Scientist: What is the target, and where is the site?

Colleague: It is an Archaeoglobus protein with a MazG-like NTP pyrophosphohydrolase domain. The site is mostly helical and rich in glutamate and aspartate. Every effect on binding we discuss, like every structure, is computed rather than measured.

Scientist: The target sequence is: MDYSQLAEKFIKEMYAKYMKRVNKPGNTPQPWYDFPREQLLSRLFEEIEELRGAVDKGDDENLKDELLDVANFCMYLWGKLTYLG

The starting binder is an antibody Fv: VH: EVQLQESGPSLVKPSQTLSLTCSVTGDSVDNDRWSWIRKFPGNKLEYMGYINYRGKAFYHPSLKSRISITRDTSKNQHYLQLSSVTTEDTATYYCANREGDYWGEGTLVTVSA VL: DIVLTQSPATLSVTPGDSVSLSCRASQSVLALLHWYQQKSHESPRLLIKYANTRNSGIPSRFSGSGSGTDFTLSINSVETEDFGMYFCQQVYRSLRTFGGGTKLEIK

Co-folded model of the target and the binder:
């Protein structure tokens, strides 16, 4: 499996997680537009601490799930800074 | 609209386990992170911990050996258990969503012999 | 553990006064700090998010400022309904600890 194949697989998993959240009542479909930078940053730090908790417990299933949340918040924040200001 | 309501005993004896229920309406309990906070006599607030939308709980280190936060998605409830209580655990207990927009009315729990 | 130190512990004022409440963090929390109001026999009410953003429905006489370790809640022209407890909360770590509180009371 090369870099491109791995990246494609990871992006598909990120999108599946995003779609689960956006399809829930009361959730915003566009966090990179709708949340201020500070809220995205607070959420990213929170997901990182939850990821640390999964590592400490040796819970690999939960760890994989936390990695997708961390990646999505990284993408939202990066997108906001890059394209939206 | 999201609404939260605490329920449970108002009096608990020392050394027993304090058990409280937070009932959630207007949202699913697995759609948010849910916190327990308590207010001591003397107006001090303590953030006790929270449960995330995967059902994993995170606790204040001072309580970690005595606290359990769980949920039941079929009943749309989350729960606080605090074991080995003393009179110093006498407080008003609140459930809230993690962002702090929605709070229950609070329930006073007195720990007394 | 991030310790939040609020000062003064009690602030006695006359309605119409403008006041400032201080919250100091033991380490930088960036701008990741909230302010709550709690009146007697009520649940806490979120006033200010992320140091300087008023929550929905909060009157414009409330404002917040600061970043890093030093934060201020300002109330311009205190009204009688404003008396009660005020708490800061850090939202930098996942365990969102509170400050010790400031009591705003009538002089």
């Amino acid at each position: 499996m090369d870099y491109s194949q791995l990246a494609e697989k990871f992006i598909k998993e990120m999108y599946a997680k995003y779609m689960k959240r956006v399809n829930k009542p009361g959730n915003t479909p566009q966090p990179w537009y709708d949340f201020p930078r500070e809220q995205l940053l607070s959420r990213l730090f929170e997901e990182i601490e939850e990821l640390r908790g999964a590592v400490d417990k040796g819970d690999d299933e939960n760890l994989k799930d936390e990695l997708l949340d961390v990646a999505n918040f990284c993408m939202y924040l990066w997108g906001k800074l890059t394209y939206l200001g | 609209e999201v609404q939260l309501q605490e329920s449970g005993p108002s009096l608990v004896k020392p050394s027993q386990t304090l058990s409280l229920t937070c009932s959630v309406t207007g949202d699913s309990v697995d759609n948010d992170r849910w916190s327990w906070i308590r207010k001591f006599p003397g107006n001090k607030l303590e953030y006790m911990g929270y449960i995330n939308y995967r059902g994993k709980a995170f606790y204040h280190p001072s309580l970690k050996s005595r606290i359990s936060i769980t949920r039941d998605t079929s009943k749309n409830q989350h729960y606080l258990q605090l074991s080995s209580v003393t009179t110093e655990d006498t407080a008003t207990y609140y459930c809230a969503n993690r962002e702090g927009d929605y709070w229950g009315e609070g329930t006073l729990v007195t720990v007394s012999a | 553990d991030i310790v939040l130190t609020q000062s003064p512990a009690t602030l006695s004022v006359t309605p119409g006064d403008s006041v400032s409440l201080s919250c100091r963090a033991s380490q930088s929390v960036l701008a990741l700090l909230h302010w709550y109001q709690q009146k007697s026999h009520e649940s806490p009410r979120l006033l200010i998010k992320y140091a300087n953003t008023r929550n929905s429905g909060i009157p414009s006489r409330f404002s917040g400022s600061g970043s890093g370790t030093d934060f201020t809640l300002s109330i311009n022209s205190v009204e009688t309904e404003d008396f009660g407890m005020y708490f800061c909360q850090q939202v930098y770590r996942s365990l969102r600890t509170f400050g010790g509180g400031t009591k705003l009371e009538i002089k």

Numbering runs sequentially along each chain. Binder residues carry HC for heavy chain or LC for light chain, and unlabelled residues are the target's. What does LC Y50I do?

Colleague: LC Tyr50 rests against Glu38 and Gln39. With isoleucine, predicted affinity falls sharply, and no reliable pose emerges. A compact branched side chain probably cannot cover the surface that the flat ring does.

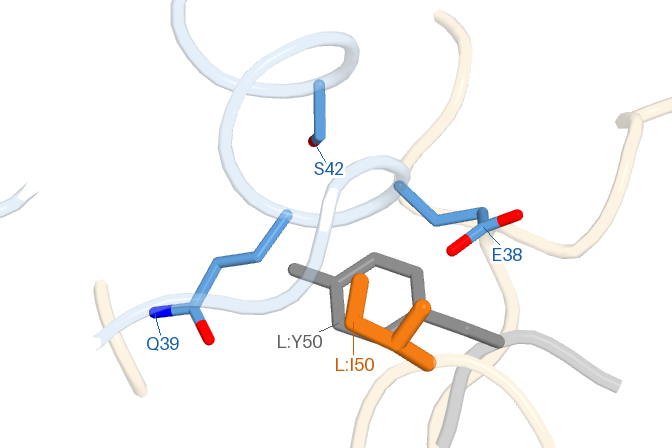
LC Y50I beside Glu38, Gln39 and Ser42, with the old side chain gray, the new one orange and target residues blue. The close-ups each come from a single predicted structure, whose polar contacts are dashed; the text counts only contacts that most of the models share.

Scientist: What about LC R93K?

Colleague: LC Arg93 lies against Glu49 and forms a salt bridge with it. Predicted affinity holds about level, so the mutation is not kept. Lysine only grazes Glu49, which suggests that this bridge is dispensable on its own.

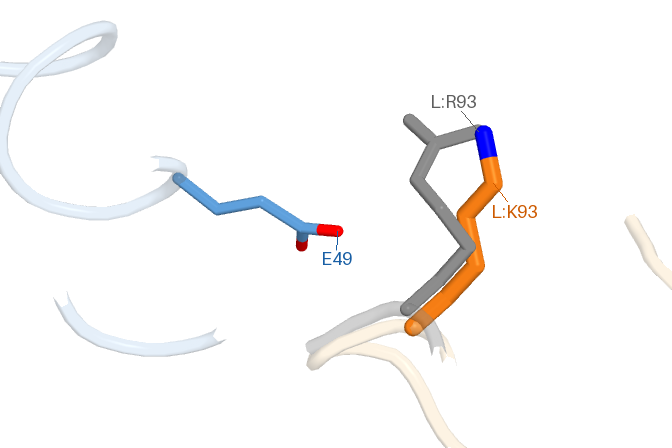
LC R93K beside Glu49.

Scientist: And HC Y50G with LC L30F/Y50Q?

Colleague: HC Tyr50 touches and hydrogen-bonds to Glu50, LC Leu30 meets Phe45, and LC Tyr50 covers Glu38 and Gln39. Predicted affinity falls steeply, leaving the binder's placement uncertain. Losing two interface rings is a plausible cause, though the mutations cannot be judged separately.

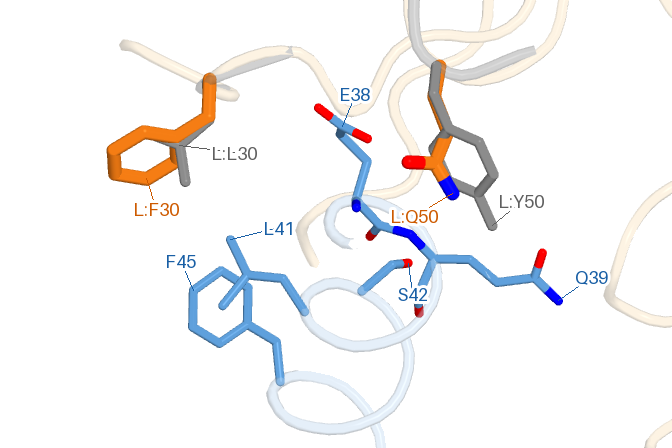
LC L30F/Y50Q overlaid on the earlier pose, near Glu38, Gln39 and Phe45.

Scientist: How does HC Y50H/N52P/Y53F fare?

Colleague: HC Tyr50 and HC Asn52 both hydrogen-bond to Glu50, and HC Tyr53 to Arg21. There is a large fall in predicted affinity, with no dependable pose. Proline and phenylalanine lack hydrogen-bonding side chains, and proline may also distort this loop, CDR-H2.

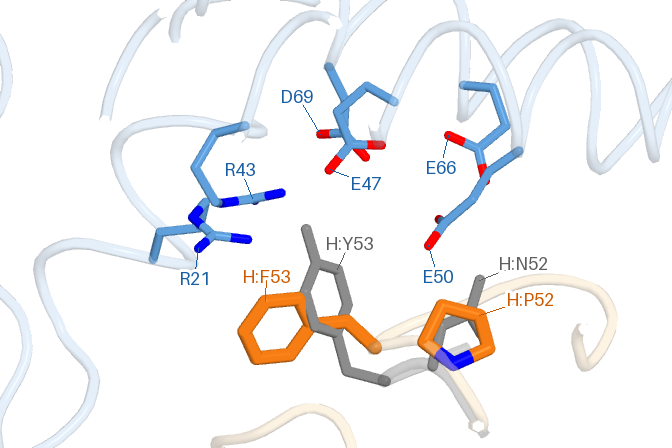
HC N52P/Y53F overlaid on the earlier pose, near Arg21 and Glu50.

Scientist: What happens with HC Y50R/E99Q and LC R93K?

Colleague: HC Tyr50 bonds to Glu50, HC Glu99 brushes Arg43, and LC Arg93 pairs with Glu49. Predicted affinity falls far below the start, and the pose is unresolved. Since LC R93K alone is neutral, suspicion rests on the HC mutations, even though they add positive charge against an acidic site.

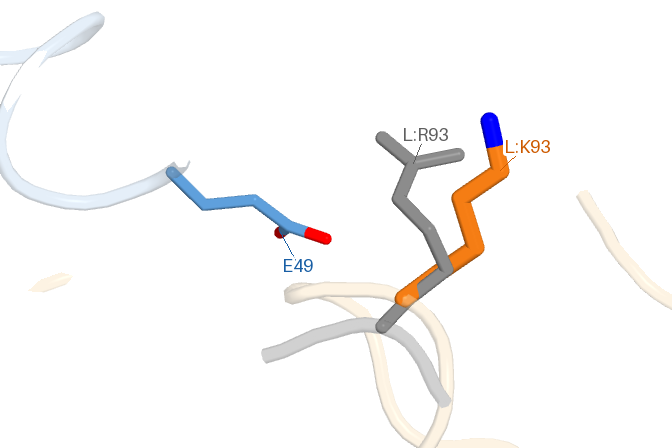
LC R93K overlaid on the earlier pose, beside Glu49.

Scientist: And HC R33E with LC Y50N/V91L?

Colleague: HC Arg33 forms salt bridges with Glu46, Glu47 and Glu50, while sitting near the similarly charged Arg43. LC Tyr50 covers Glu38 and Gln39, and the backbone of LC Val91 bonds to Ser42. Predicted affinity falls heavily, with no trustworthy pose. A glutamate among those acids is probably repelled, but losing LC Tyr50 could also explain it.

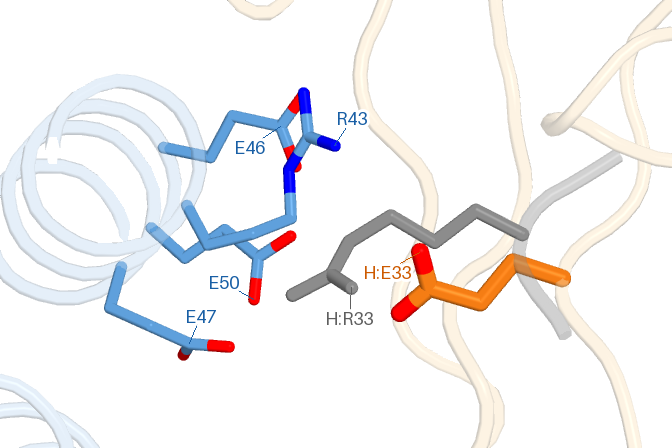
HC R33E among Arg43, Glu46, Glu47 and Glu50.

Scientist: What does HC R98G do?

Colleague: HC Arg98, in CDR-H3, lies against Glu46 and makes a salt bridge to it. Predicted affinity rises, and this candidate replaces the start as the running best. Glycine makes no lasting contact, but HC Tyr53 now reaches Asp69, HC Glu99 bonds to Gln39, and HC Arg33 no longer crowds Arg43. Removing a bulky charged residue may let its neighbours settle.

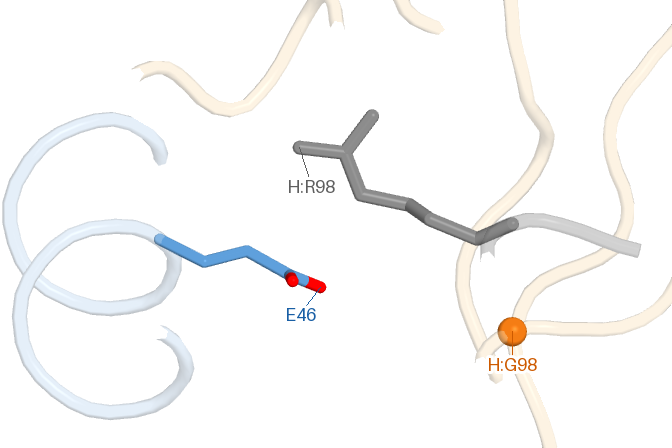
HC R98G beside Glu46.

Scientist: On that background, what about HC R54K/K56Y with LC S94A?

Colleague: HC Arg54 bridges to Glu47, Glu50, Asp65, Glu66 and Asp69, and HC Lys56 to Asp59. LC Ser94 touches Glu46 and bonds to Glu49 through both side chain and backbone. Predicted affinity rises, so all three mutations carry forward. HC Lys54 keeps the bridges to Asp65, Glu66 and Asp69 and bonds to Asn62, against which HC Tyr56 now rests. LC Ala94 retains the packing and backbone bond. The fit around Asn62 may help, though no mutation earns the credit alone.

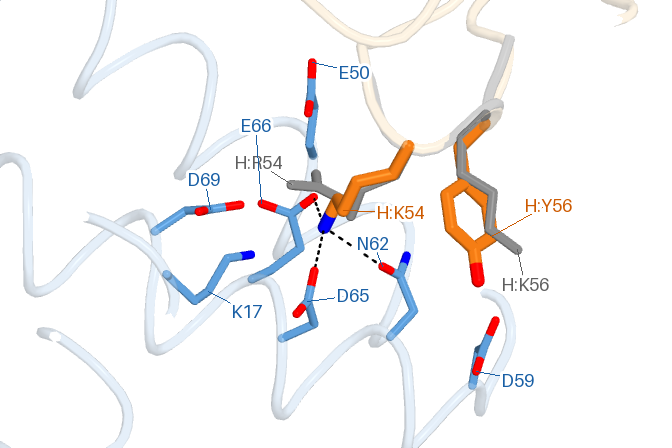
HC R54K/K56Y near Asp59, Asn62, Asp65, Glu66 and Asp69.

Scientist: How about HC K54S/Y56N with LC A31S?

Colleague: HC Lys54 faces that acidic cluster, HC Tyr56 meets Asn62, and LC Ala31 skims Glu38. Predicted affinity is little changed, and the running best stays. HC Ser54 bonds to Asp65 and HC Asn56 to Asn62, while LC Ser31 has no stable partner. Hydrogen bonds may offset the lost salt bridges, particularly as the positive charge near Lys17 also goes.

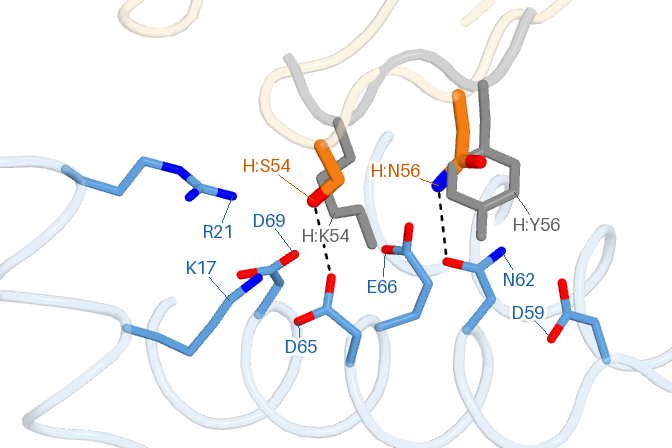
HC K54S/Y56N near Lys17, Asn62 and Asp65.

Scientist: And HC N31D/K54F/F58V?

Colleague: HC Asn31 touches Lys24, HC Lys54 pairs with the acidic cluster, and HC Phe58 leans on Glu50. Here predicted affinity falls sharply, and the binder cannot be placed reliably. Phenylalanine among carboxylates could displace their water without offering hydrogen bonds, and valine may leave a gap at Glu50.

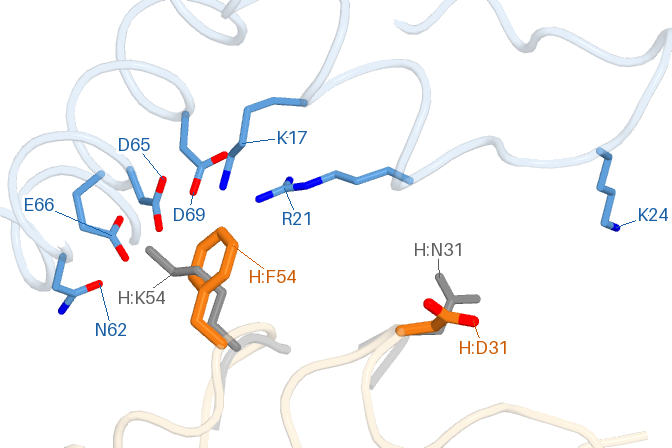
HC N31D/K54F near Lys24, Asp65, Glu66 and Asp69.

Scientist: What comes of HC G98Q with LC T53Q/Y92I?

Colleague: Neither HC Gly98 nor LC Thr53 has a persistent target contact, while LC Tyr92 sits against Phe45. A rise in predicted affinity makes this the running best. HC Gln98 hydrogen-bonds to Glu46, LC Gln53 touches Pro36 and bonds to Glu38, and LC Ile92 still covers Phe45. HC Arg33 gains bridges to Glu47 and Glu50, and HC Glu99 trades Gln39 for Arg43, though HC Lys54 loses Asp69. The glutamines plausibly help by adding reach without charge, but the gain belongs to the set.

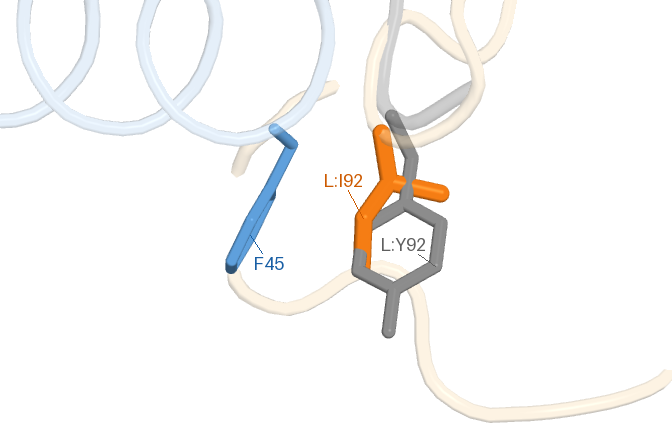
LC Y92I beside Phe45.

Scientist: What does HC F58Y do?

Colleague: HC Phe58 presses against Glu50. Predicted affinity stays about the same, and phenylalanine remains. Tyrosine makes the same contact, and its hydroxyl apparently finds nothing useful to do.

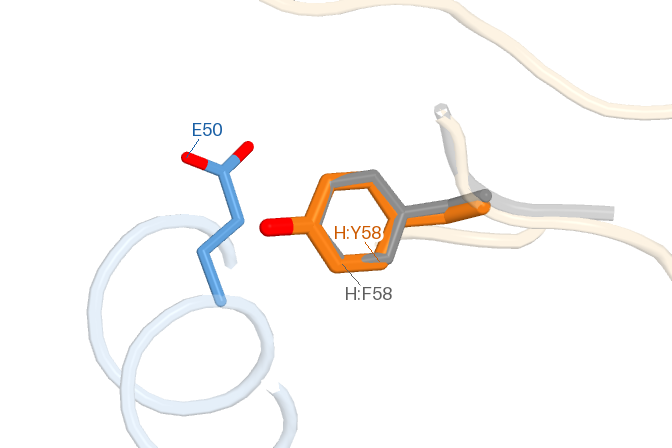
HC F58Y beside Glu50.

Scientist: And HC F58P?

Colleague: This replaces the same ring over Glu50. Predicted affinity falls, so the candidate is set aside. Proline touches Glu49 instead, HC Tyr56 leaves Asp59 and Asn62 for Glu49, Glu50 and Gly53, and LC Arg93 loses its packing against Glu49. With tyrosine tolerated, it seems an aromatic ring here keeps the neighbouring contacts in place.

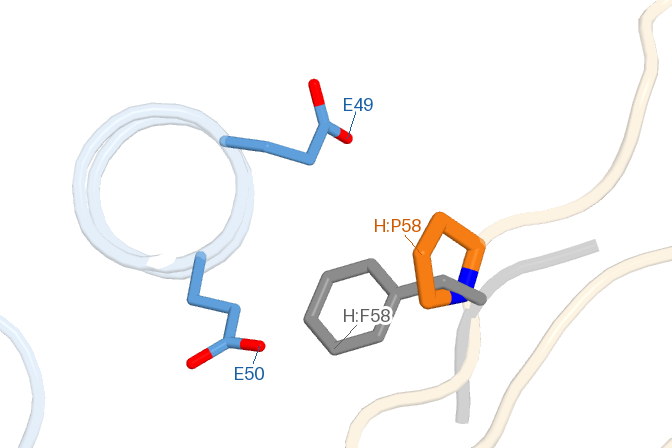
HC F58P near Glu49 and Glu50.

Scientist: What about LC L30M?

Colleague: In the running best, LC Leu30 only brushes Leu41 and Phe45. Predicted affinity hardly moves, and leucine stays. Methionine lies more fully against both, but the cost of ordering a flexible side chain may cancel the benefit.

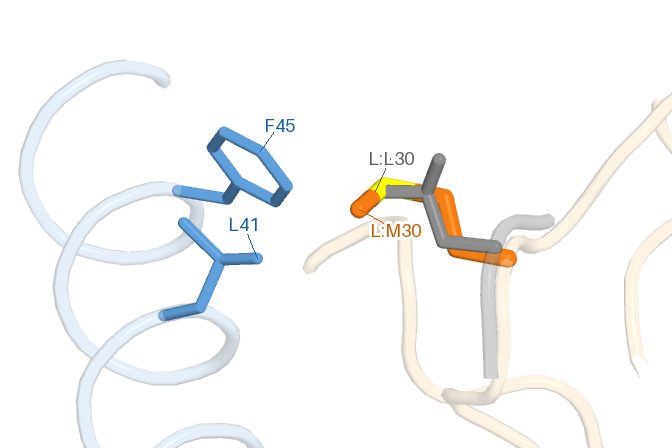
LC L30M near Leu41 and Phe45.

Scientist: How does HC N31S/Y53T with LC Q53I fare?

Colleague: HC Asn31 touches Lys24 and bonds to Asn27, HC Tyr53 touches Arg21 and bonds to Arg43, and LC Gln53 touches Pro36 and bonds to Glu38. Predicted affinity rises, and the set is carried forward. HC Ser31 just grazes Lys24, HC Thr53 has no regular partner, and LC Ile53 stays on Pro36. HC Tyr50 gains contact with Glu46 and HC Lys54 recovers Asp69, while HC Arg33 shifts its packing from Glu46 to Arg43 and loses its bridges to Glu47 and Glu50. Isoleucine may suit the nonpolar proline ring, but with so much lost, the contacts do not clearly explain the gain.

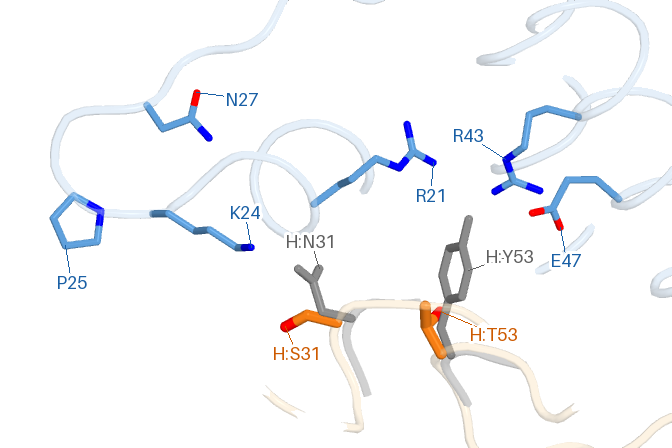
HC N31S/Y53T near Arg21, Lys24, Asn27 and Arg43.

Scientist: And LC V91L/R93K/A94R?

Colleague: LC Val91 bonds to Ser42 through its backbone, LC Arg93 pairs with Glu49, and LC Ala94 touches Glu46 and Glu49, with a backbone bond to the latter. Predicted affinity falls, leaving the running best unchanged. Both backbone bonds survive and LC Arg94 bridges to Glu49, but LC Lys93 scarcely reaches that acid, and HC Tyr50 loses its packing against Glu50. Extra bulk in CDR-L3 may shift the interface, since LC R93K alone makes little difference in the starting design.

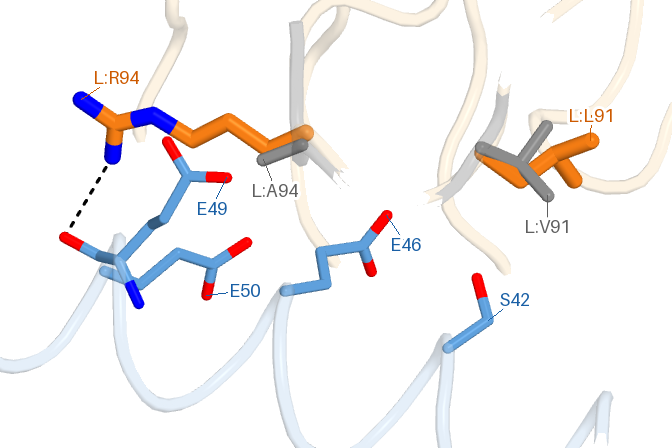
LC V91L/A94R near Ser42, Glu46, Glu49 and Glu50.

Scientist: Which design comes out best overall?

Colleague: It carries HC N31S/Y53T/R54K/K56Y/R98Q and LC T53I/Y92I/S94A. Its predicted affinity is far above the start's, and its interface is modelled with confidence. The sequence is: VH: EVQLQESGPSLVKPSQTLSLTCSVTGDSVDSDRWSWIRKFPGNKLEYMGYINTKGYAFYHPSLKSRISITRDTSKNQHYLQLSSVTTEDTATYYCANQEGDYWGEGTLVTVSA VL: DIVLTQSPATLSVTPGDSVSLSCRASQSVLALLHWYQQKSHESPRLLIKYANIRNSGIPSRFSGSGSGTDFTLSINSVETEDFGMYFCQQVIRALRTFGGGTKLEIK

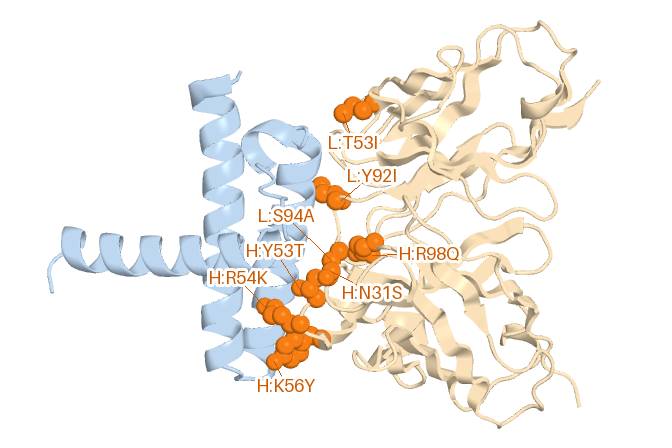
The final complex, with the target pale blue, the binder pale orange and side chains that differ from the start as orange spheres.

Scientist: So what does this target want from a binder?

Colleague: The predictions favor aromatic rings and hydrogen bonds along its acidic helical surface. That means tyrosine at LC 50 over Glu38 and Gln39, and phenylalanine or tyrosine at HC 58 over Glu50. HC Tyr50 and HC Asn52 also hold Glu50, though the evidence for them comes from combined mutations.

They favor positive charge selectively. HC Arg33 pairs with Glu46, and HC Lys54 with Asp65, Glu66 and Asp69, although a candidate with serine at HC 54 does about as well. At HC 98, the preferred designs have glycine or glutamine in place of arginine. Nonpolar side chains fit at LC 30, LC 32 and LC 92 around Phe45, and at LC 53 on Pro36, while compact residues at LC 91 and LC 94 supply backbone bonds to Ser42 and Glu49.

The predictions argue against replacing either chain's Tyr50 or putting proline at HC 58. Less certainly, they disfavor an acid at HC 33, proline at HC 52, a nonpolar ring at HC 54 and added bulk at LC 91 and LC 94. Even on this acidic site, an extra salt bridge does not guarantee higher predicted affinity.